Designing an antibody Fv against the transcriptional regulator YdgJ

An arginine on one helix of the HTH-type transcriptional regulator YdgJ, from Bacillales, meets both chains of the starting antibody, forming a salt bridge with the light chain and a hydrogen bond with the heavy-chain backbone.

Target sequence: MLLLNKQISSKFERCAGISASRLQLLCKLYQVDEISQTLLQKEVGIDGAAVTRHLKQLEATAMVTRRTKPEDNRVTLVSLTDYGRERIITYRQERSQFVDRLLQSFDETQRHQLADMLQVMNGHMSEMD

Starting Fv: VH: QVQLVQSGSELKKPGASVRISCKASGYIFTHNPINWVRQAPGQGLEWMGWIHPRLGEPTYAQAFTGRFVFSLDTSVNTAYLQINSLEAGDTAVYYCARGNPYNLTASDYWGQGTLVTVSS VL: QSALTQPPSASGSPGQSVTISCTGTSSDVRDDYEVSWYQQHPGSAPKLIIYEDKGPHSGVPDRFSGSKSGNTASLTVSGLQAEDEADYYCSSVDENYGIVFGGGTKLTVL

Predicted complex (target, then binder):
Amino acid sequence: MLLLNKQISSKFERCAGISASRLQLLCKLYQVDEISQTLLQKEVGIDGAAVTRHLKQLEATAMVTRRTKPEDNRVTLVSLTDYGRERIITYRQERSQFVDRLLQSFDETQRHQLADMLQVMNGHMSEMD
Amino acid sequence: QVQLVQSGSELKKPGASVRISCKASGYIFTHNPINWVRQAPGQGLEWMGWIHPRLGEPTYAQAFTGRFVFSLDTSVNTAYLQINSLEAGDTAVYYCARGNPYNLTASDYWGQGTLVTVSS
Amino acid sequence: QSALTQPPSASGSPGQSVTISCTGTSSDVRDDYEVSWYQQHPGSAPKLIIYEDKGPHSGVPDRFSGSKSGNTASLTVSGLQAEDEADYYCSSVDENYGIVFGGGTKLTVL
């Protein structure tokens, strides 16, 4: 599961042209209406300068908005735009279609068996640490 | 299959205008920005700016504010570059390229290019 | 202020490896310095071949790879073939979040 999941993610990320770090930020922003930039940095565990650069680039493509909190101008609040949410929904659909093509030769029973086998392998990986 | 098809080459005199079209197919036109890139004869690539069909507002590189106008017709999935008051220095190949909403530098599909020649 | 510097030319023999550098001017964002690579044959449009240090883009041979260290990105072409003879451009985002291209590198296969 872990190795195969990394290979699937890496290949799809190359097709979509998005870095893993930027995708983590977008996934977190999708889960909330709005979040302070400081809390976002803490939750994704990415360097603060890197998060600022990612957010400015995403702001330039209209994926996110940033605003100063009215009560405290030291606080920057970040949210997905309607366009940004639409793109994340489409990204999830495209990834699902990519996975479906990857698994096209397997029926539902085989897919469940594969998932069970990958869980066992993932458990063995955790014990080896 | 994603495709960008540009209009044909143009021979113009200084002071004239030209409008280059870039017709997109094989994807949802409103999902990606369109970049415009210039390449003068024997020179490198130069980013001119972009326009996003979902948003409609163009962004121009500083050297291209003024005589260069990006526009769209979403009913026919087409982006346009208009160059006004042509100068000899505008002689170049002009490319449209599909931009990436997640990463500005990842233009994955390009038009074939349109040569504009400005000659007196 | 930001400029991407590439060597104007590079060369190698068939089967060898060649590395083309692309150096930015800012060290403050070096871990987030995103660089894409484009290949352009004469008379053709540029083709995206690498996005950052992720393997080749769809339809690009595995012998093309990208890497990054400090404010320098590198494109490596291994197992050099005659068809690899082309101009190569790096591209990044400048401090104003506009797109910039390097000056280009003419790769010659000897």
């Amino acid at each position: 599961m872990l190795l195969l999941n990394k290979q699937i993610s890496s290949k799809f990320e190359r097709c979509a042209g998005i870095s893993a770090s930027r995708l983590q930020l977008l996934c977190k922003l999708y889960q909330v209406d709005e979040i302070s930039q400081t809390l976002l940095q803490k939750e994704v565990g990415i360097d603060g300068a890197a998060v600022t650069r990612h957010l400015k680039q995403l702001e330039a493509t209209a994926m996110v908005t940033r605003r100063t909190k009215p009560e405290d101008n030291r606080v920057t609040l970040v949210s997905l735009t309607d366009y940004g949410r639409e793109r994340i929904i489409t990204y999830r659909q495209e990834r699902s279609q990519f996975v479906d093509r990857l698994l096209q030769s397997f029926d539902e029973t085989q897919r469940h068996q594969l998932a069970d086998m990958l869980q066992v392998m993932n458990g063995h990986m955790s014990e080896m640490d | 299959q994603v495709q960008l098809v540009q209009s044909g080459s143009e021979l113009k005199k200084p002071g004239a205008s030209v409008r280059i079209s870039c017709k997109a197919s094989g994807y949802i036109f409103t999902h990606n920005p369109i970049n415009w890139v210039r390449q003068a004869p024997g020179q490198g690539l130069e980013w001119m700016g972009w326009i996003h069909p979902r948003l409609g507002e163009p962004t121009y590189a500083q050297a291209f504010t003024g005589r260069f106008v990006f526009s769209l017709d979403t009913s026919v999935n087409t982006a346009y570059l208009q160059i006004n008051s042509l100068e000899a220095g505008d002689t170049a190949v002009y490319y449209c390229a599909r931009g990436n909403p997640y990463n500005l530098t990842a233009s994955d599909y390009w038009g074939q290019g349109t040569l504009v020649t400005v000659s007196s | 202020q930001s400029a991407l510097t590439q060597p104007p030319s590079a060369s190698g023999s068939p089967g060898q490896s060649v590395t083309i550098s692309c150096t930015g001017t800012s060290s403050d964002v070096r871990d987030d310095y995103e660089v894409s690579w484009y290949q352009q044959h004469p008379g053709s449009a540029p083709k995206l071949i690498i996005y950052e240090d992720k393997g080749p883009h769809s339809g690009v041979p595995d012998r093309f790879s990208g890497s990054k260290s400090g404010n320098t990105a590198s494109l490596t072409v291994s197992g050099l073939q005659a068809e690899d003879e082309a101009d190569y451009y790096c591209s990044s985002v400048d401090e104003n979040y506009g797109i910039v291209f390097g000056g280009g590198t003419k790769l010659t296969v000897l």

All structures and binding outcomes here are computed, and none is measured. H: and L: mark the antibody's heavy and light chains, target residues have no prefix, and numbering is sequential along each chain. Each candidate is built on, and compared with, the best design so far, called the template.

1. H:N100 in CDR-H3 hydrogen-bonds to the backbone of A16 and G17, while L:Y33 in CDR-L1 grazes R53. Is H:N100D with L:Y33W affinity-enhancing, affinity-reducing or affinity-neutral? Affinity-reducing, by prediction, so the template stays. The aspartate loses both bonds and the tryptophan finds no steady partner. Aspartate lacks asparagine's amide hydrogens, a plausible cause, though the replacements are not tested separately.

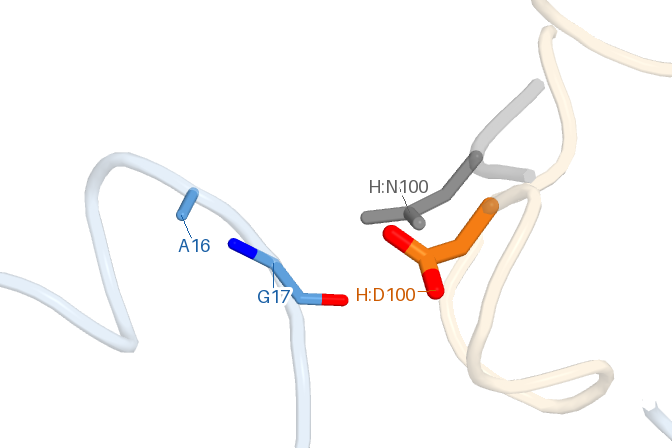
H:N100D is shown with the old side chain gray, the new one orange, and target residues A16 and G17 blue. Throughout, dashed lines are the polar contacts of just the one model drawn; only those that persist from model to model count as bonds in the text.

2. H:P101 bonds through its backbone to T61 and rests against Y83, while framework residue L:Y51 lies against G17 and I18. Does H:P101G with L:Y51V send binding up, down or leave it flat? Predicted binding goes down, and the template stays. Glycine only skims the target, and valine keeps just G17. A looser CDR-H3 and reduced packing may both contribute.

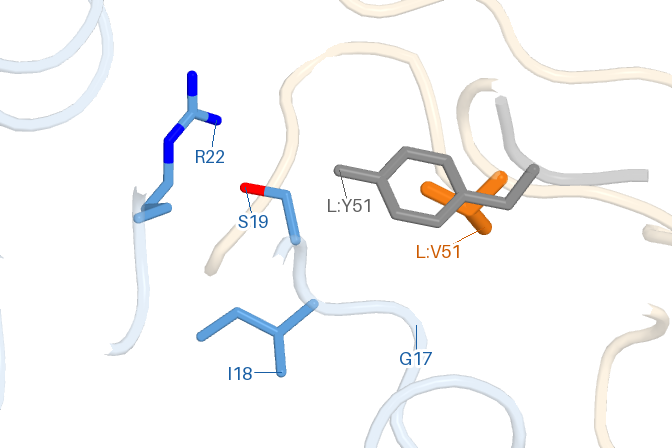
L:Y51V is shown beside G17, I18, S19 and R22.

3. H:R54 in CDR-H2 touches Y83 and forms a salt bridge with E86, while H:L104 in CDR-H3 contacts Q57 and T61. H:R54Y with H:L104P: keep or toss, binding-wise? Either, since predicted binding is about the same; the template stays. Tyrosine retains Y83 and proline retains T61, suggesting that the salt bridge is dispensable.

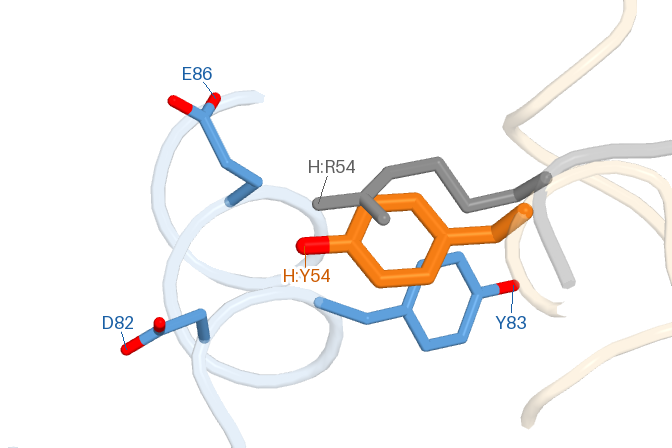
H:R54Y is shown near D82, Y83 and E86.

4. L:D32 in CDR-L1 sits against A50 and R53, while L:S58 in CDR-L2 has no steady contact. Do L:D32Y and L:S58M make the binder stickier? Yes, it is predicted to be stickier and becomes the template. Tyrosine lies against R53 and methionine reaches C15, although H:N100 loses its bond to G17. Added nonpolar contact from either replacement could explain the gain.

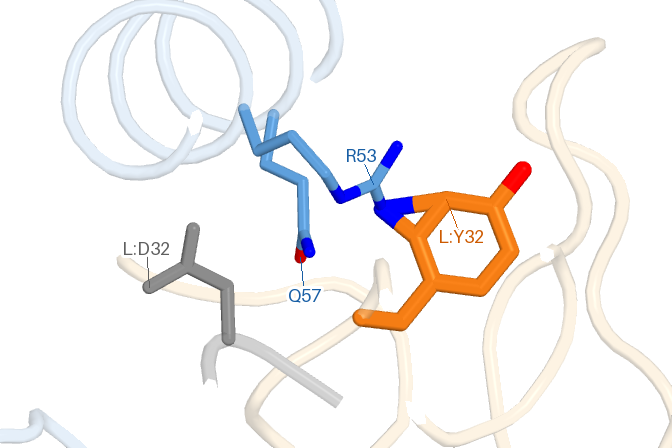
L:D32Y is shown near R53 and Q57, with the old binder laid onto the new pose.

5. In this template, H:W50 in CDR-H2 touches A60, and L:Y51 adds hydrogen bonds to the backbone of G17 and S19 to its packing. How would you categorise H:W50M with L:Y51Q? Affinity-neutral, as modelled, so the template stays. Methionine scarcely reaches A60, while glutamine bonds to the backbone of R14 and G17. A polar side chain that still engages this backbone can apparently stand in for the ring.

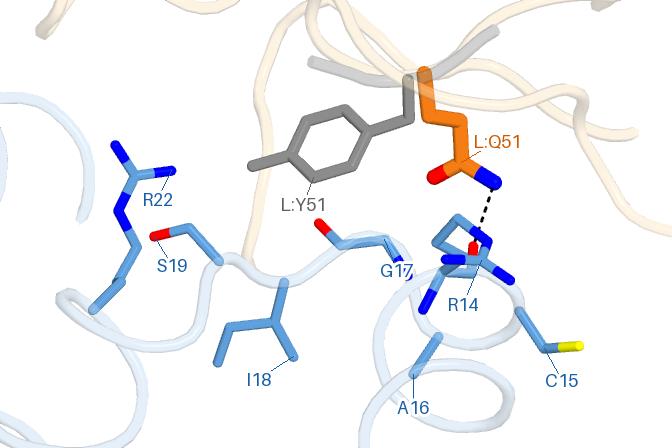
L:Y51Q is shown beside R14, G17, I18 and S19.

6. H:L104 now contacts Q57, A60 and T61, and L:E34 in CDR-L1 forms a salt bridge with R22. Up, down or flat for H:L104P with L:E34D? Predicted binding goes up, and both enter the template. Proline keeps the same partners, while aspartate bridges to both R22 and R53 and touches Q57. Since the proline also appears in neutral candidate 3, the shorter acid is the likelier contributor, though it is never isolated.

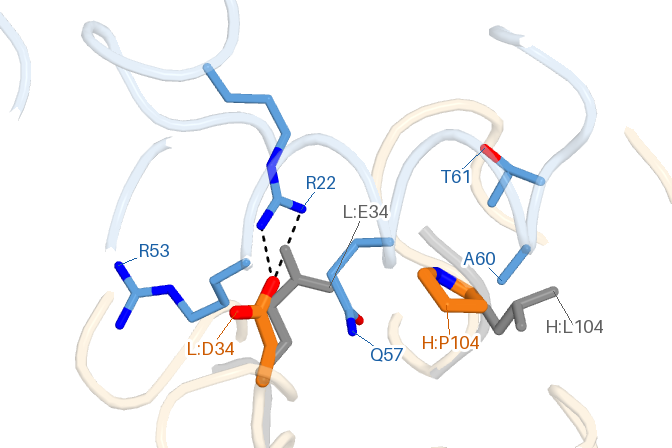
L:E34D and H:L104P are shown near R22, R53, Q57 and T61, with the old binder laid onto the new pose.

7. L:Y32 touches T52 and K56 and bonds through its backbone to Q57. L:Y33 only brushes that helix, and L:G55 in CDR-L2 has no steady partner. L:Y32N, L:Y33W and L:G55Y: keep or toss? Keep; predicted binding improves, making this the template. Asparagine preserves the backbone bond, tryptophan covers K56, Q57 and A60, and the new tyrosine meets S19. The added aromatic packing probably outweighs losses such as the bridge from L:D34 to R53. The same tryptophan finds no hold in candidate 1, so its surroundings seem to matter.

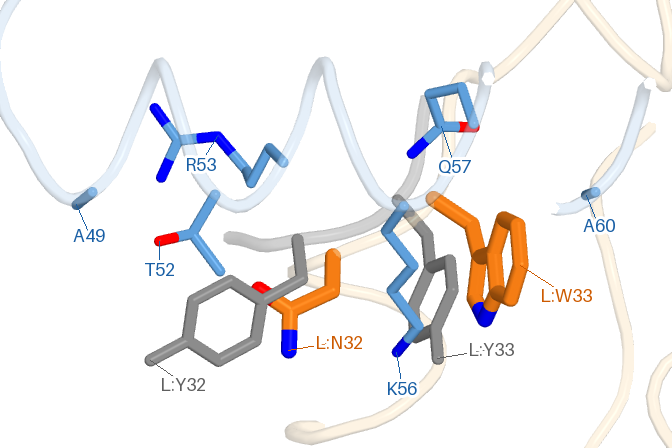
L:Y32N and L:Y33W are shown near T52, K56, Q57 and A60.

8. H:N32 in CDR-H1 grazes Y83 and R87, while L:W33 covers K56, Q57 and A60. Do H:N32G and L:W33L make the binder stickier? No, it is modelled as less sticky, and the template stays. Leucine misses A60, glycine makes no steady contact, and H:P101 loses its hold on T61 and R87. Leucine may be too small for this helix face, and glycine may loosen the heavy-chain loops.

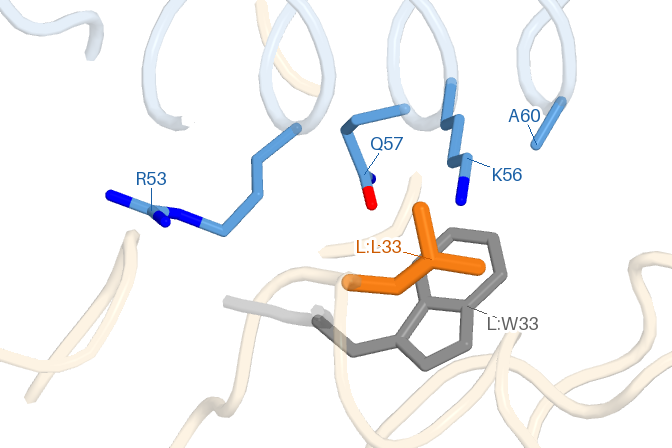
L:W33L is shown beside R53, K56, Q57 and A60.

9. H:N100 bonds to the A16 backbone, while L:D34 pairs with R22 and contacts Q57. Does H:N100K with L:D34G enhance affinity, reduce it or leave it alone? It sharply reduces predicted affinity, so the template stays. No reliable bound structure emerges from which to read contacts. Removing an acid beside R22 while adding a positive charge plausibly works against this basic surface.

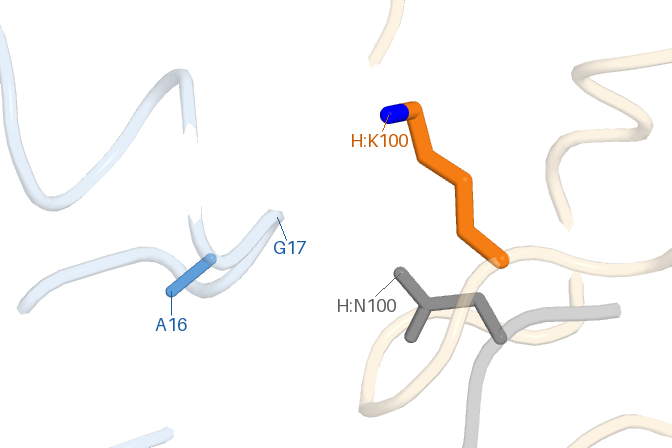
The site of H:N100K is shown with A16 and G17.

10. H:H31 in CDR-H1 bonds through its backbone to Y83 and R87 and leans on R87 and T90. L:W33 covers K56, Q57 and A60, and L:H57 in CDR-L2 bonds to the R14 backbone. Up, down or flat for H:H31Y, L:W33K and L:H57W? Down, in the prediction, and the template stays. H:Y31 keeps the old contacts and L:W57 lies against R14, C15 and G17, but L:K33 hardly reaches the target. Trading a broad ring for a positive charge near R53 and K56 is a likely cost.

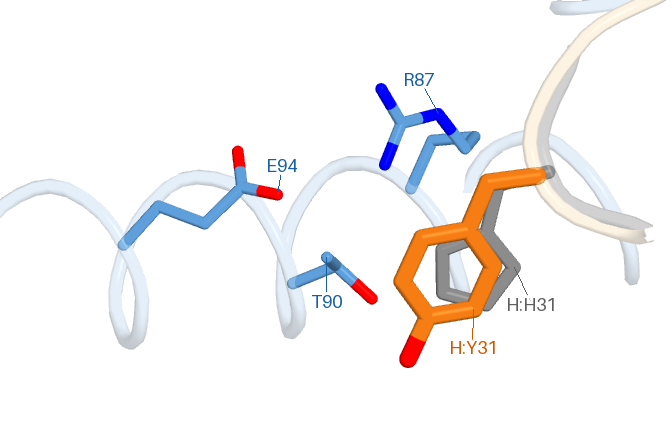
H:H31Y is shown near R87, T90 and E94.

11. H:R54 contacts Y83 and E86, while H:Y102 in CDR-H3 nestles among I18, L26 and M63, its backbone bonded to R22. H:R54Y with H:Y102F: keep or toss? Either; computed binding hardly changes, and the template stays. The E86 salt bridge goes again, while phenylalanine keeps its predecessor's contacts and adds Y91. This hydrophobic pocket appears not to need the hydroxyl.

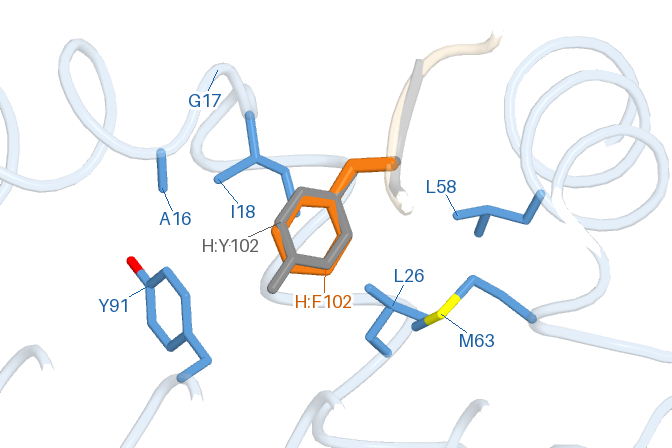
H:Y102F is shown among I18, L26, M63 and Y91.

12. L:Y55 rests on S19, while L:P56 touches R14 and bonds to it through the antibody backbone. Do L:Y55F and L:P56K make the binder stickier? No, it is predicted to be about equally sticky, so the template stays. Phenylalanine keeps S19, and lysine keeps the backbone bond but loses the packing. Neither the hydroxyl nor the proline ring seems essential.

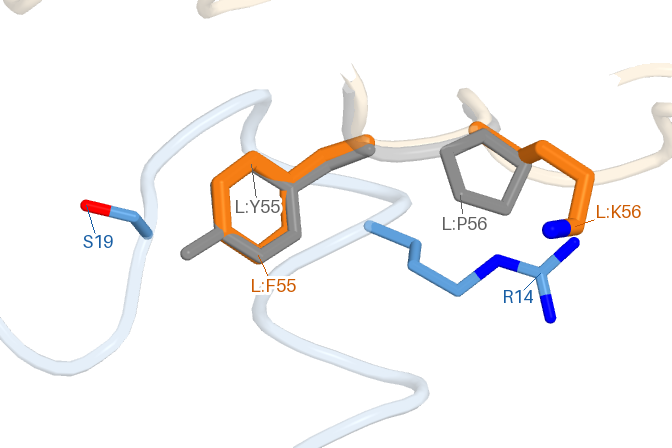
L:P56K and L:Y55F are shown beside R14 and S19.

13. H:N32 lightly brushes Y83 and R87, and H:P104 sits against Q57 and T61. Which affinity category fits H:N32W with H:P104V? Neutral, by prediction, and the template stays. Tryptophan gains packing against R87, while valine makes only glancing contacts and two light-chain bonds to Q57 disappear. Gains and losses may cancel.

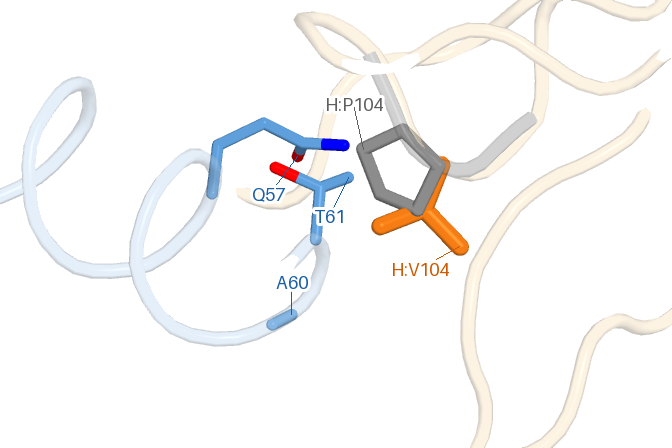
H:P104V is shown near Q57, A60 and T61.

14. L:D31 grazes R53, and the L:N32 backbone bonds to Q57. L:Y51 now bonds to the backbone of E13 and I18 and lies against R14, G17 and I18. Up, down or flat for L:D31N, L:N32I and L:Y51I? Modelled binding goes down, and the template stays. L:N31 has no steady partner, L:I32 touches K56, and L:I51 keeps only G17. Together with the valine and glutamine candidates, this suggests that L:51 benefits from hydrogen bonding, although it never changes alone.

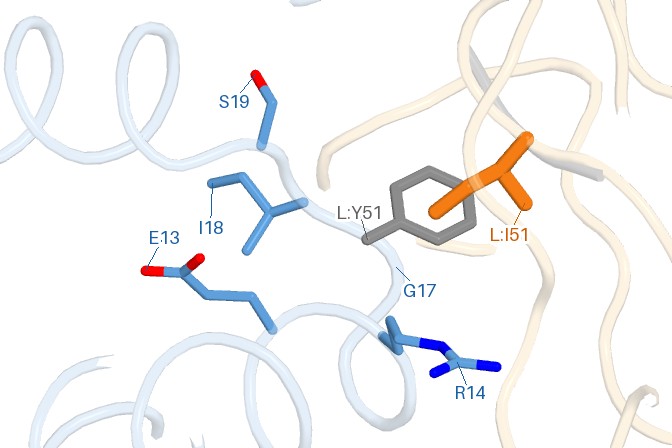
L:Y51I is shown beside E13, R14, G17 and I18.

15. H:Y102 occupies the pocket of I18, L26 and M63, and H:N103 skims R22 and T61. L:E52 in CDR-L2 hydrogen-bonds to S19 and forms a salt bridge with R22. H:Y102E, H:N103G and L:E52L: keep or toss? Toss; predicted binding worsens greatly. The modelled complex is too uncertain to give new contacts. Placing a charge in a hydrophobic pocket and taking a partner from R22 are both plausible causes.

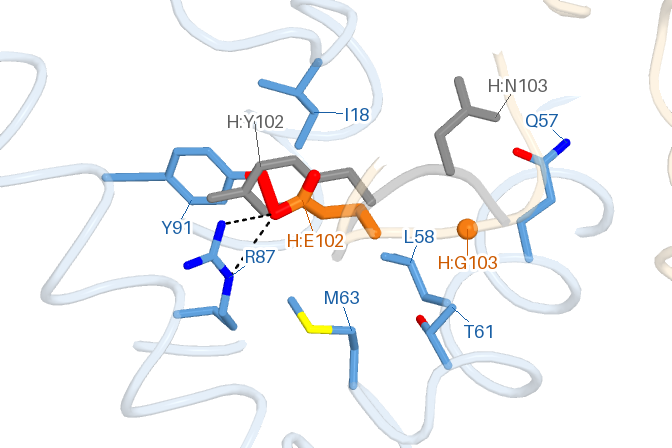
The sites of H:Y102E and H:N103G are shown with I18, T61, M63 and Y91.

The best design is candidate 7, predicted to bind far better than the starting Fv. Relative to that start, it carries H:L104P, L:D32N, L:Y33W, L:E34D, L:G55Y and L:S58M.

Final Fv: VH: QVQLVQSGSELKKPGASVRISCKASGYIFTHNPINWVRQAPGQGLEWMGWIHPRLGEPTYAQAFTGRFVFSLDTSVNTAYLQINSLEAGDTAVYYCARGNPYNPTASDYWGQGTLVTVSS VL: QSALTQPPSASGSPGQSVTISCTGTSSDVRDNWDVSWYQQHPGSAPKLIIYEDKYPHMGVPDRFSGSKSGNTASLTVSGLQAEDEADYYCSSVDENYGIVFGGGTKLTVL

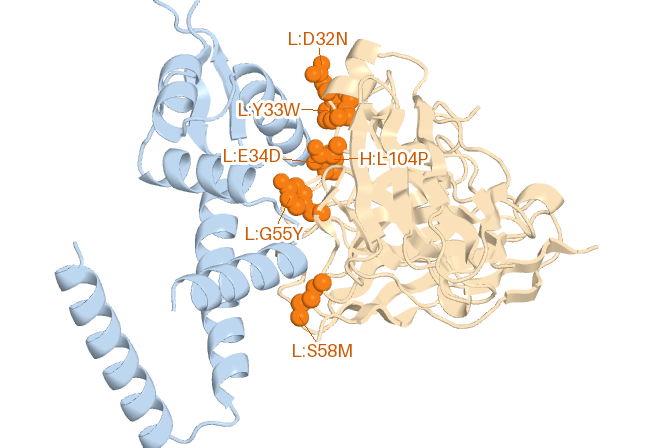
The whole final complex is shown with the target pale blue, the binder pale orange, and side chains that differ from the start as orange spheres.

What does this target want from a binder? Every candidate combines replacements, so preferences at single positions are inferences. At the centre, the predictions favor an aromatic ring at H:102, either tyrosine or phenylalanine, against I18, L26 and M63. They also favor acids facing R22, with aspartate at L:34 and glutamate at L:52, and keeping H:N100 and H:P101 for their bonds to A16 and T61.

Around that centre, they favor tryptophan at L:33 across K56, Q57 and A60, and a hydrogen-bonding tyrosine or glutamine at L:51. A ring at L:55 and methionine at L:58 extend the interface to S19 and C15, while H:54, H:104 and L:56 tolerate the alternatives tried. The predictions argue against charges at H:100, H:102 or L:33, against aliphatic side chains at L:33 or L:51, against glycine in place of contacting loop residues, and against depriving R22 of its acidic partners.